# Nanobody replacements against a Tupanvirus putative orfan

Target, a putative orfan from Tupanvirus (possibly one domain of it): MDYYHKYKKYKNKYLQQKGAARTVQQQYEDKLSILTERARKEIISIQFVNEILDFFKLSVQKSYDPEGMHILEDLLMSKFISDIADKKIVEPNIHQISVLIKKLNDQEYLKWYA

Starting nanobody, numbered sequentially along the chain: QVQLVETGGGLVQAGGSLRLSCAASGNIFGITRMGWYRQAPGKQRELVAAILSSGLTFYADSVQGRFTISRDNAKNAVYLQMNSLTPEDTAVYFCNARGLDSGPNVERVEYWGQGTQVTVSS

Folding the sequences together gives this model.
């Protein structure tokens, strides 16, 4: 599934056509893209999921991309399951990562959403 | 437990620069965010800058372009380079870190330094 890459490519093309200075939203989207690529490549860890929780909280008031955030959440869940199935993650990390993913999916970061 | 030790505060003339340092020690596993807050007399504590373990940075609008947060992964330390200081930057600056406890239900925990005074004279 590469629809996030297609979505990002289209949006960057639009901004370049407009000749726009980098906006707060573009800076947010660049940071989101970095985290999304890490999720595709890296074994999911408790530190990584906790970093995503902090990113969402730090970013929500200034720049918001709900489609991109949902794509990252879905990718995290899919990759986490794959890493477990491939035995790249074992207990107690499976439970600990599950707790953090649950916090992300329960939308705790949206308490601060304007 | 994580301990944060801040250094680098002091008195400086307007237009000057200071560099704050904060080192984390102890059980530093799970720390994914470090940053700086400040509190001026009679005001609420506010976020100045934060850096994630990925290197992604965030700044308050009032310091954007003048302050730079960075980290040294080997020392688990974070730095705040403060340039073009004005009297409005006068405050106690607190180092902050977020981590995880080591329990089975991992809880997000927050650590604070004791603060370091920055005074910018006109």
């Amino acid at each position: 599934m590469d629809y996030y890459h297609k979505y990002k490519k289209y949006k960057n093309k639009y901004l370049q056509q407009k000749g726009a200075a980098r906006t707060v939203q573009q800076q947010y989207e660049d940071k989101l893209s970095i985290l999304t690529e890490r999720a595709r490549k890296e074994i999911i860890s408790i530190q990584f999921v906790n970093e995503i929780l902090d990113f969402f909280k730090l970013s929500v008031q200034k720049s918001y991309d709900p489609e991109g955030m949902h794509i990252l959440e879905d990718l995290l869940m899919s990759k986490f399951i794959s890493d477990i199935a491939d035995k790249k993650i074992v207990e107690p990390n499976i439970h600990q990562i599950s707790v953090l993913i649950k916090k992300l999916n329960d939308q705790e970061y949206l308490k601060w959403y304007a | 437990q994580v301990q944060l030790v801040e250094t680098g505060g002091g008195l400086v003339q307007a237009g000057g620069s200071l560099r704050l340092s904060c080192a984390a020690s102890g059980n530093i596993f799970g720390i994914t965010r470090m940053g700086w807050y400040r509190q001026a007399p009679g005001k609420q504590r506010e976020l100045v800058a934060a850096i994630l373990s990925s290197g992604l940075t965030f700044y308050a609008d009032s310091v954007q372009g003048r302050f730079t947060i960075s980290r040294d992964n080997a020392k688990n330390a974070v730095y705040l380079q403060m340039n073009s200081l004005t009297p409005e930057d006068t405050a106690v600056y607190f180092c902050n870190a977020r981590g995880l406890d080591s329990g089975p239900n991992v809880e997000r925990v927050e650590y604070w330094g004791q603060g370091t005074q920055v005074t910018v004279s006109s």

None of these binders has been made or tested; all structures and binding effects are predictions.

## Design 1: alanine in place of Ser54, leucine in place of Asn105

Problem. Each design alters the parent, the best nanobody so far, initially the starting sequence. Its Ser54 (CDR2) hydrogen-bonds to target Glu51, and Asn105 (CDR3) to target His95. Would these replacements hurt binding?

Solution. Yes, they are predicted to hurt badly, so the parent stays. No reliable bound arrangement emerges. Neither new side chain can hydrogen-bond, a plausible cost beside polar partners.

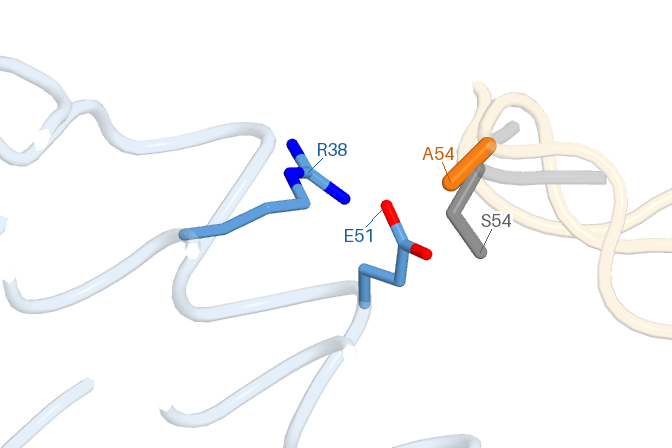
Alanine in place of Ser54, overlaid on the parent's pose near target Arg38 and Glu51, with old side chains gray, new ones orange and target residues blue. Only one of the repeated predictions is pictured each time, with dashes for its possible hydrogen bonds; the text counts only contacts that most of the models share.

## Design 2: alanine in place of Arg33, methionine in place of Leu100, leucine in place of Val106

Problem. Binder Arg33 (CDR1) rests against target Asp54 and Leu58. In CDR3, Leu100 meets target Asn50 and Leu100, while Val106 meets target Gln96, Val99 and Leu100. If only improvements are kept, does this design qualify?

Solution. It does not; predicted binding falls. Ala33 retains only target Asp54, Met100 shifts to target Ile46, and Leu106 trades target Val99 for Ile46. Binder Leu47 reaches target Leu58, but Leu52 leaves target Phe55. The rearranged packing may fit less well.

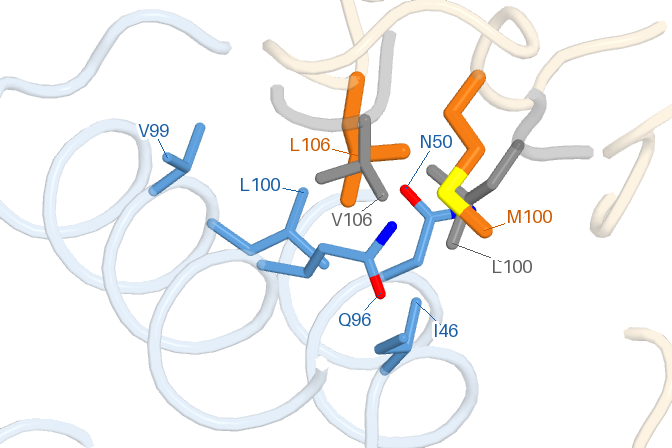
Leucine in place of Val106 and methionine in place of Leu100, near target Ile46, Val99 and Leu100.

## Design 3: arginine in place of Thr32, histidine in place of Asn105

Problem. Binder Thr32 (CDR1) lies against target Gln47, Asn50 and Glu51, hydrogen-bonding to Asn50 and Asp54. Binder Asn105 bonds to target His95. Does this pair favour binding or disfavour it?

Solution. The prediction strongly disfavours it and yields no dependable complex. Arginine may be too long for threonine's close quarters, despite the nearby acids, though histidine could also contribute.

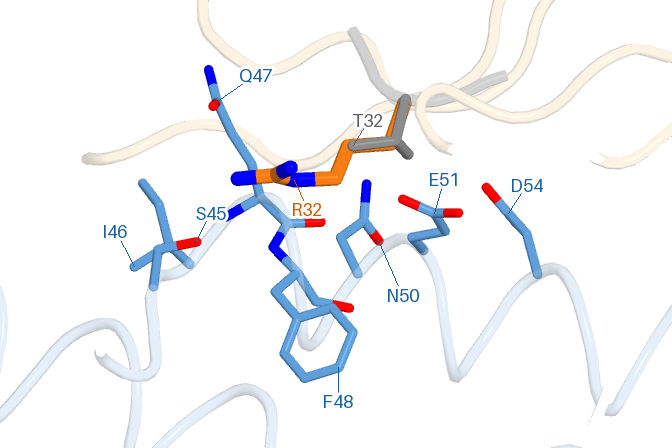
Arginine in place of Thr32, overlaid on the parent's pose near target Gln47, Asn50, Glu51 and Asp54.

## Design 4: tyrosine in place of Ser54, isoleucine in place of Arg108

Problem. Binder Ser54 bonds to target Glu51. Arg108 (CDR3) hydrogen-bonds to target Asn50, touches Leu53 and forms a salt bridge with Asp54. Do these replacements impair binding?

Solution. Yes, predicted binding is severely impaired, and the placement becomes uncertain. Isoleucine cannot supply arginine's charge or hydrogen bonds, and tyrosine may crowd serine's site.

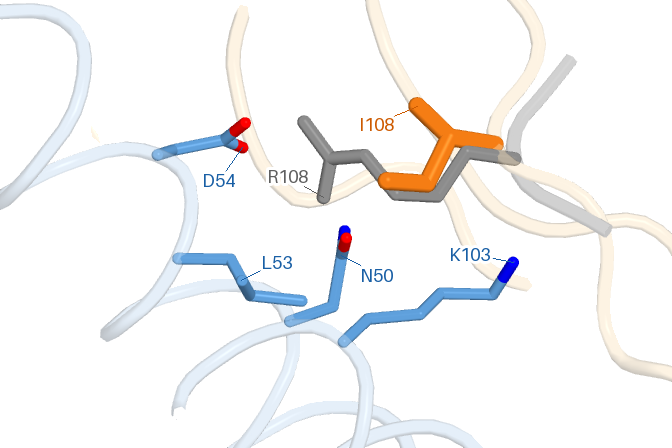
Isoleucine in place of Arg108, near target Asn50, Leu53 and Asp54.

## Design 5: glycine in place of Thr32, alanine in place of Arg33, leucine in place of Val106

Problem. Binder Thr32 bonds to target Asn50 and Asp54, Arg33 contacts target Asp54 and Leu58, and Val106 contacts target Gln96, Val99 and Leu100. What outcome would you anticipate?

Solution. A predicted improvement, making this the parent. Gly32 only grazes the target, but the backbones of binder Gly30, Ile31 and Ala33 now hydrogen-bond to target Asn50, Gln47 and Asp54, respectively. Leu106 keeps valine's partners, and binder Ser53 loses its bond to target Glu51. Smaller side chains may let CDR1 settle closer. Design 2 also carried Ala33 and Leu106, so their value seems to depend on context.

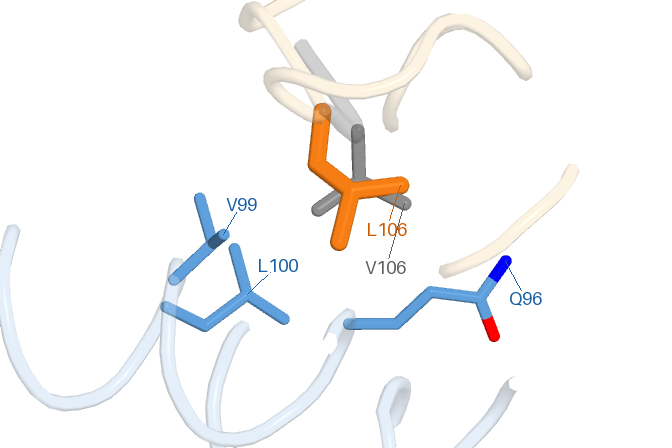
Leucine in place of Val106, near target Gln96, Val99 and Leu100.

## Design 6: leucine in place of Ala33, arginine in place of Ser54, tyrosine in place of Phe58

Problem. Binder Ala33 and Ser54 hydrogen-bond to target Asp54 and Glu51, respectively. Phe58 (CDR2) sits against target Phe55 and Leu58. Would this combination hurt binding?

Solution. Yes, a large loss is predicted, with no trustworthy pose. Every replacement adds bulk, so crowding is plausible, and tyrosine brings a hydroxyl to a hydrophobic patch.

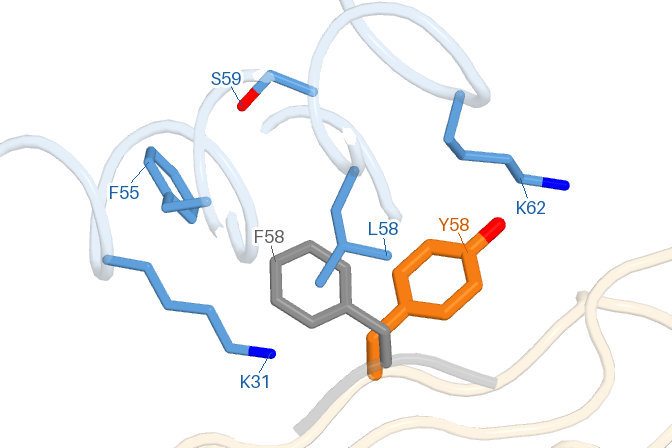
Tyrosine in place of Phe58, near target Lys31, Phe55 and Leu58.

## Design 7: tryptophan in place of Phe29, arginine in place of Gly30, isoleucine in place of Ala33

Problem. In CDR1, Phe29 touches target Ile46, while the backbones of Gly30 and Ala33 bond to target Asn50 and Asp54. Does this design qualify as an improvement?

Solution. It does not; predicted binding drops. Trp29 finds no stable partner, and Arg30 meets target Ile46 but loses the Asn50 bond. Ile33 preserves alanine's contacts. Binder Leu52 also leaves target Phe55, suggesting that a bulkier CDR1 disturbs the neighbouring loop.

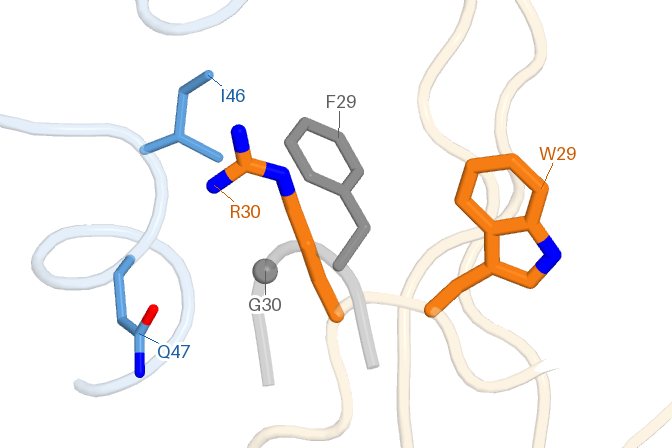
Arginine in place of Gly30 and tryptophan in place of Phe29, near target Ile46 and Gln47.

## Design 8: tyrosine in place of Leu52, tryptophan in place of Phe58, glutamine in place of Glu107

Problem. Binder Leu52 (CDR2) contacts target Glu51 and Phe55, and Phe58 contacts target Phe55 and Leu58. Glu107 (CDR3) forms a salt bridge with target Lys103. Is binding favoured or disfavoured?

Solution. It is predicted to be heavily disfavoured, and no convincing complex forms. Larger rings may overfill the space around target Phe55, while neutral glutamine forfeits the charge pairing.

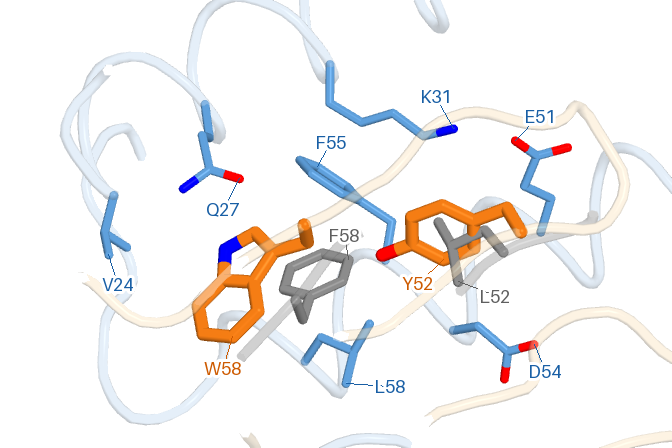
Tyrosine in place of Leu52 and tryptophan in place of Phe58, near target Glu51, Phe55 and Leu58.

## Design 9: arginine in place of Ala33, leucine in place of Arg98, valine in place of Leu106

Problem. Binder Ala33 bonds to target Asp54, with which Arg98 (CDR3) now forms a salt bridge. Leu106 covers target Gln96, Val99 and Leu100. Do these replacements impair binding?

Solution. Yes, greatly, by prediction. Arg33 adds target Leu58 and Val106 keeps leucine's partners, but Leu98 scarcely reaches target Asp54. The backbone bonds from binder Gly30 and Ile31 disappear. These losses may contribute, though the contacts do not explain so large a decline.

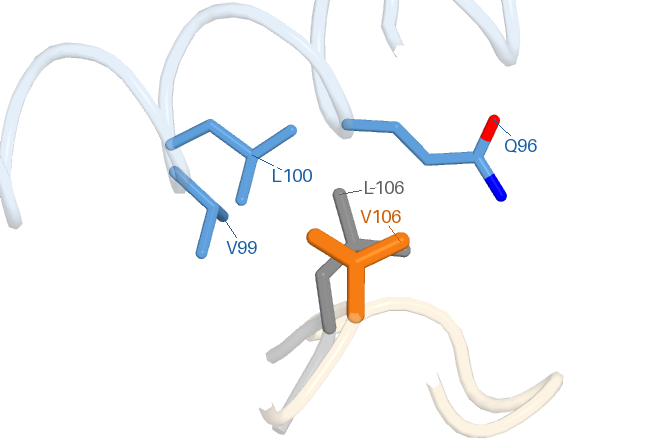
Valine in place of Leu106, near target Gln96, Val99 and Leu100.

## Design 10: lysine in place of Ala33, phenylalanine in place of Leu52

Problem. Binder Ala33 nestles against target Asp54, and Leu52 against target Glu51 and Phe55. What would you expect for binding?

Solution. A steep predicted decline, without a reliable pose. Lysine could in principle pair with the aspartate, and phenylalanine with the target's ring, but there may be too little room for one or both.

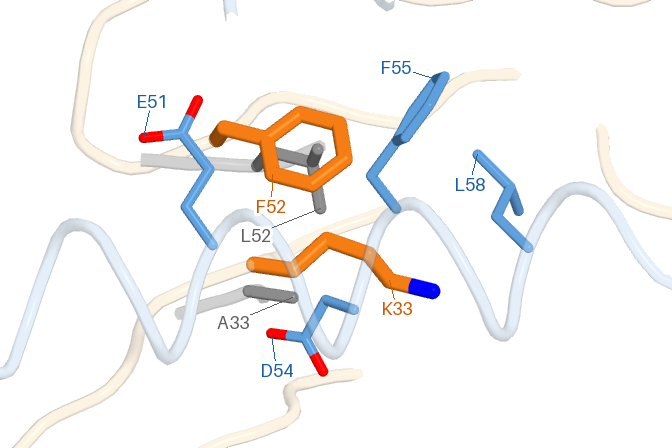
Phenylalanine in place of Leu52 and lysine in place of Ala33, near target Glu51, Asp54 and Phe55.

## Design 11: isoleucine in place of Gly30, aspartate in place of Gly32, tyrosine in place of Phe58

Problem. Binder Gly30 bonds to target Asn50, Gly32 skims target Asn50, Glu51 and Asp54, and Phe58 contacts target Phe55 and Leu58. Would these replacements hurt?

Solution. Yes, predicted binding suffers greatly, and the docking is uncertain. Aspartate probably repels the target's nearby acids, and losing the glycines may restrict CDR1's shape. Tyrosine's share cannot be separated.

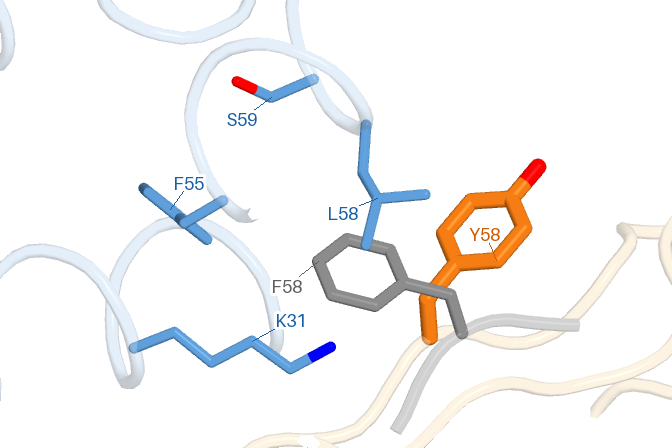
Tyrosine in place of Phe58, beside target Lys31, Phe55 and Leu58.

## Design 12: alanine in place of Thr57, glutamate in place of Pro104

Problem. Binder Thr57 (CDR2) hydrogen-bonds through its backbone to target Lys31. Pro104 (CDR3) only brushes target His95 and Val99. Does this design qualify as an improvement?

Solution. It qualifies; predicted binding rises, and it becomes the parent. Ala57 keeps the backbone bond, which needs no particular side chain, and Glu104 remains peripheral. These unchanged contacts do not explain the gain.

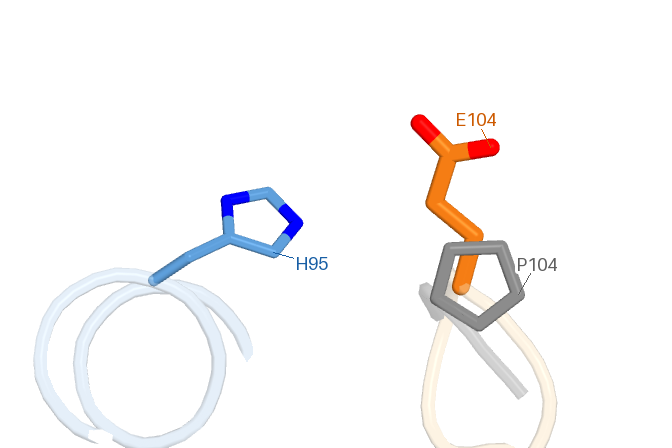
Glutamate in place of Pro104, near target His95.

## Design 13: tryptophan in place of Phe58, tyrosine in place of Leu100, aspartate in place of Glu107

Problem. Binder Phe58 contacts target Lys31, Phe55 and Leu58, and binder Leu100 meets target Asn50 and Leu100. Glu107 pairs with target Lys103, close to target Glu108. Do the replacements favour binding?

Solution. They strongly disfavour it in the prediction. Trp58 keeps the same partners and Asp107 keeps the salt bridge, while Tyr100 trades target Leu100 for Ile46. Binder Gly30 and Ser53 lose hydrogen bonds to target Asn50 and Gln47. The larger rings may shift the binder's seating.

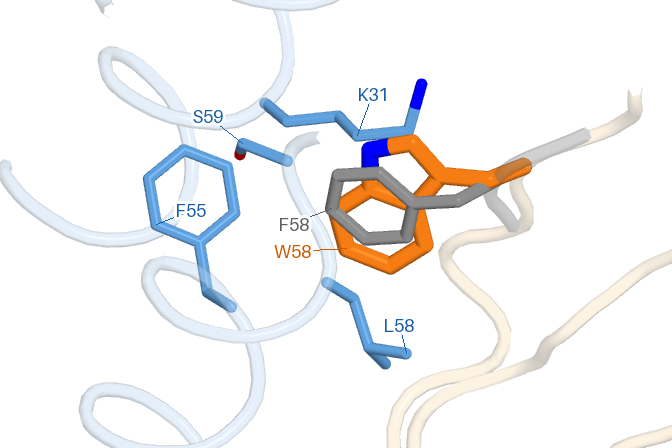
Tryptophan in place of Phe58, near target Lys31, Phe55 and Leu58.

## Design 14: isoleucine in place of Arg98, methionine in place of Leu100, lysine in place of Asn105

Problem. Binder Arg98 pairs with target Asp54, and binder Leu100 touches target Asn50 and Leu100. Asn105 now bonds through its backbone to target Lys103. Is binding impaired?

Solution. No, it is predicted to improve, and this design becomes the parent. Ile98 lightly touches target Asp54 and Lys57, Met100 spans target Ile46 and Leu100, and Lys105 keeps the backbone bond. Binder Phe58 gains target Tyr28, while Tyr59 and Arg108 gain hydrogen bonds to target Gln27 and Asn50.

Flexible methionine may suit the hydrophobic patch, although it did not rescue design 2. The Arg98 salt bridge and the Gly30 and Ile31 backbone bonds vanish, as in design 9, so they appear dispensable here.

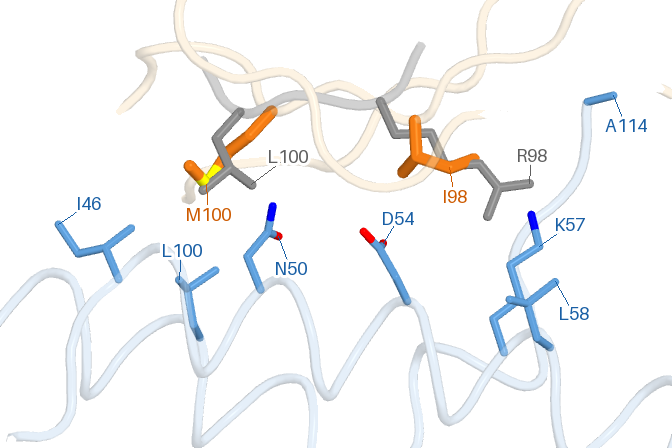
Methionine in place of Leu100 and isoleucine in place of Arg98, near target Ile46, Asp54, Lys57 and Leu100.

## Design 15: tryptophan in place of Ala50, glutamine in place of Leu106, isoleucine in place of Arg108

Problem. Binder Ala50 (CDR2) touches target Leu58, and Leu106 covers target Gln96, Val99 and Leu100. Arg108 bonds to target Asn50 and Asp54 and leans on Trp112. What outcome would you anticipate?

Solution. A sharp predicted decline, with no credible pose. Each replacement could contribute: tryptophan is far bulkier, glutamine is polar on a largely hydrophobic surface, and isoleucine cannot form the salt bridge.

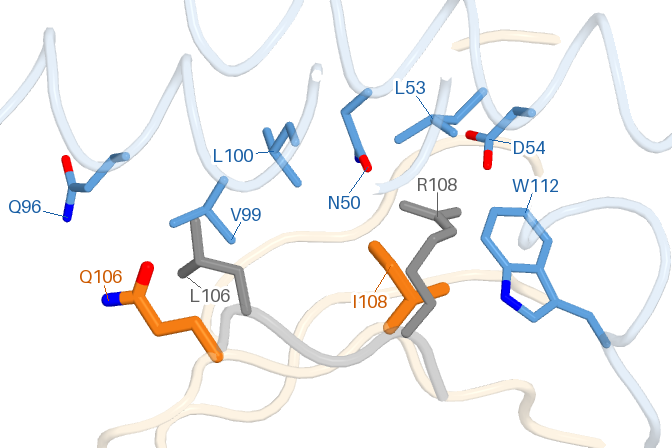
Isoleucine in place of Arg108 and glutamine in place of Leu106, overlaid on the parent's pose near target Asp54, Val99, Leu100 and Trp112.

## Design 16: lysine in place of Leu56, glycine in place of Arg108

Problem. Binder Leu56 (CDR2) lies against target Lys31, Ile34 and Leu35, while Arg108 engages target Asn50, Asp54 and Trp112. Would this pair hurt binding?

Solution. Yes, severely, according to the prediction, which finds no dependable placement. Lysine puts a positive charge beside target Lys31 and hydrophobic residues, probably a poor match, and glycine removes arginine's entire side chain.

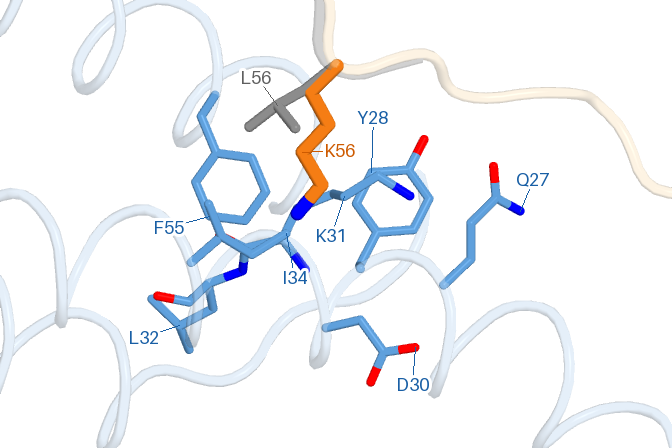
Lysine in place of Leu56, overlaid on the parent's pose near target Tyr28, Lys31 and Ile34.

## Design 17: tyrosine in place of Phe58, threonine in place of Arg108

Problem. Binder Phe58 sits among target Tyr28, Lys31, Phe55 and Leu58, and Arg108 reaches target Asn50, Asp54 and Trp112. Does this design qualify as an improvement?

Solution. It does not; predicted binding plunges and the pose is unreliable. Threonine is short and uncharged, and tyrosine's hydroxyl may fit poorly. Every design altering either position fares much worse, though always alongside other replacements.

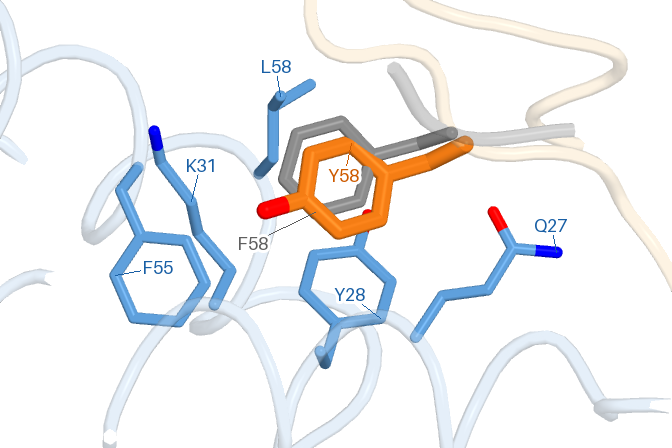
Tyrosine in place of Phe58, near target Tyr28, Lys31, Phe55 and Leu58.

## The overall best design

Design 14, which inherits the replacements of designs 5 and 12, has a confidently modelled interface and is predicted to bind far better than the starting nanobody.

Its sequence: QVQLVETGGGLVQAGGSLRLSCAASGNIFGIGAMGWYRQAPGKQRELVAAILSSGLAFYADSVQGRFTISRDNAKNAVYLQMNSLTPEDTAVYFCNAIGMDSGEKLERVEYWGQGTQVTVSS

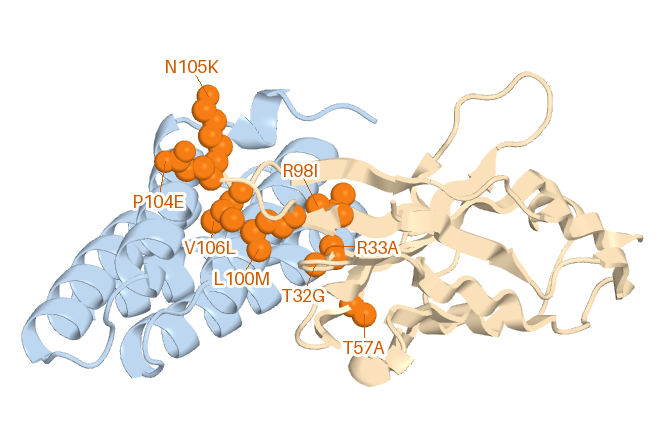
The final complex, with the target pale blue, the binder pale orange and side chains that differ from the start as orange spheres.

## What this target wants from a binder

Since no replacement is tried alone, these preferences are inferences. The predictions favour hydrophobic side chains of moderate size in CDR2: Leu52 against target Phe55, Leu56 against target Ile34 and Leu35, and Phe58 among target Tyr28, Phe55 and Leu58. In CDR3, they favour Met100 and Leu106 over target Ile46, Val99 and Leu100.

For polar contacts, they favour binder Ser54 at target Glu51, Arg108 at target Asn50 and Asp54, and acidic residues at binder positions 107 and 110 facing target Lys103 and Lys57. Small residues at binder positions 32 and 33 seem to suit the surface around target Asp54.

The predictions disfavour designs that add bulk to CDR1, enlarge binder positions 52 or 58, put charge at 32 or 56, or give up Ser54 or Arg108.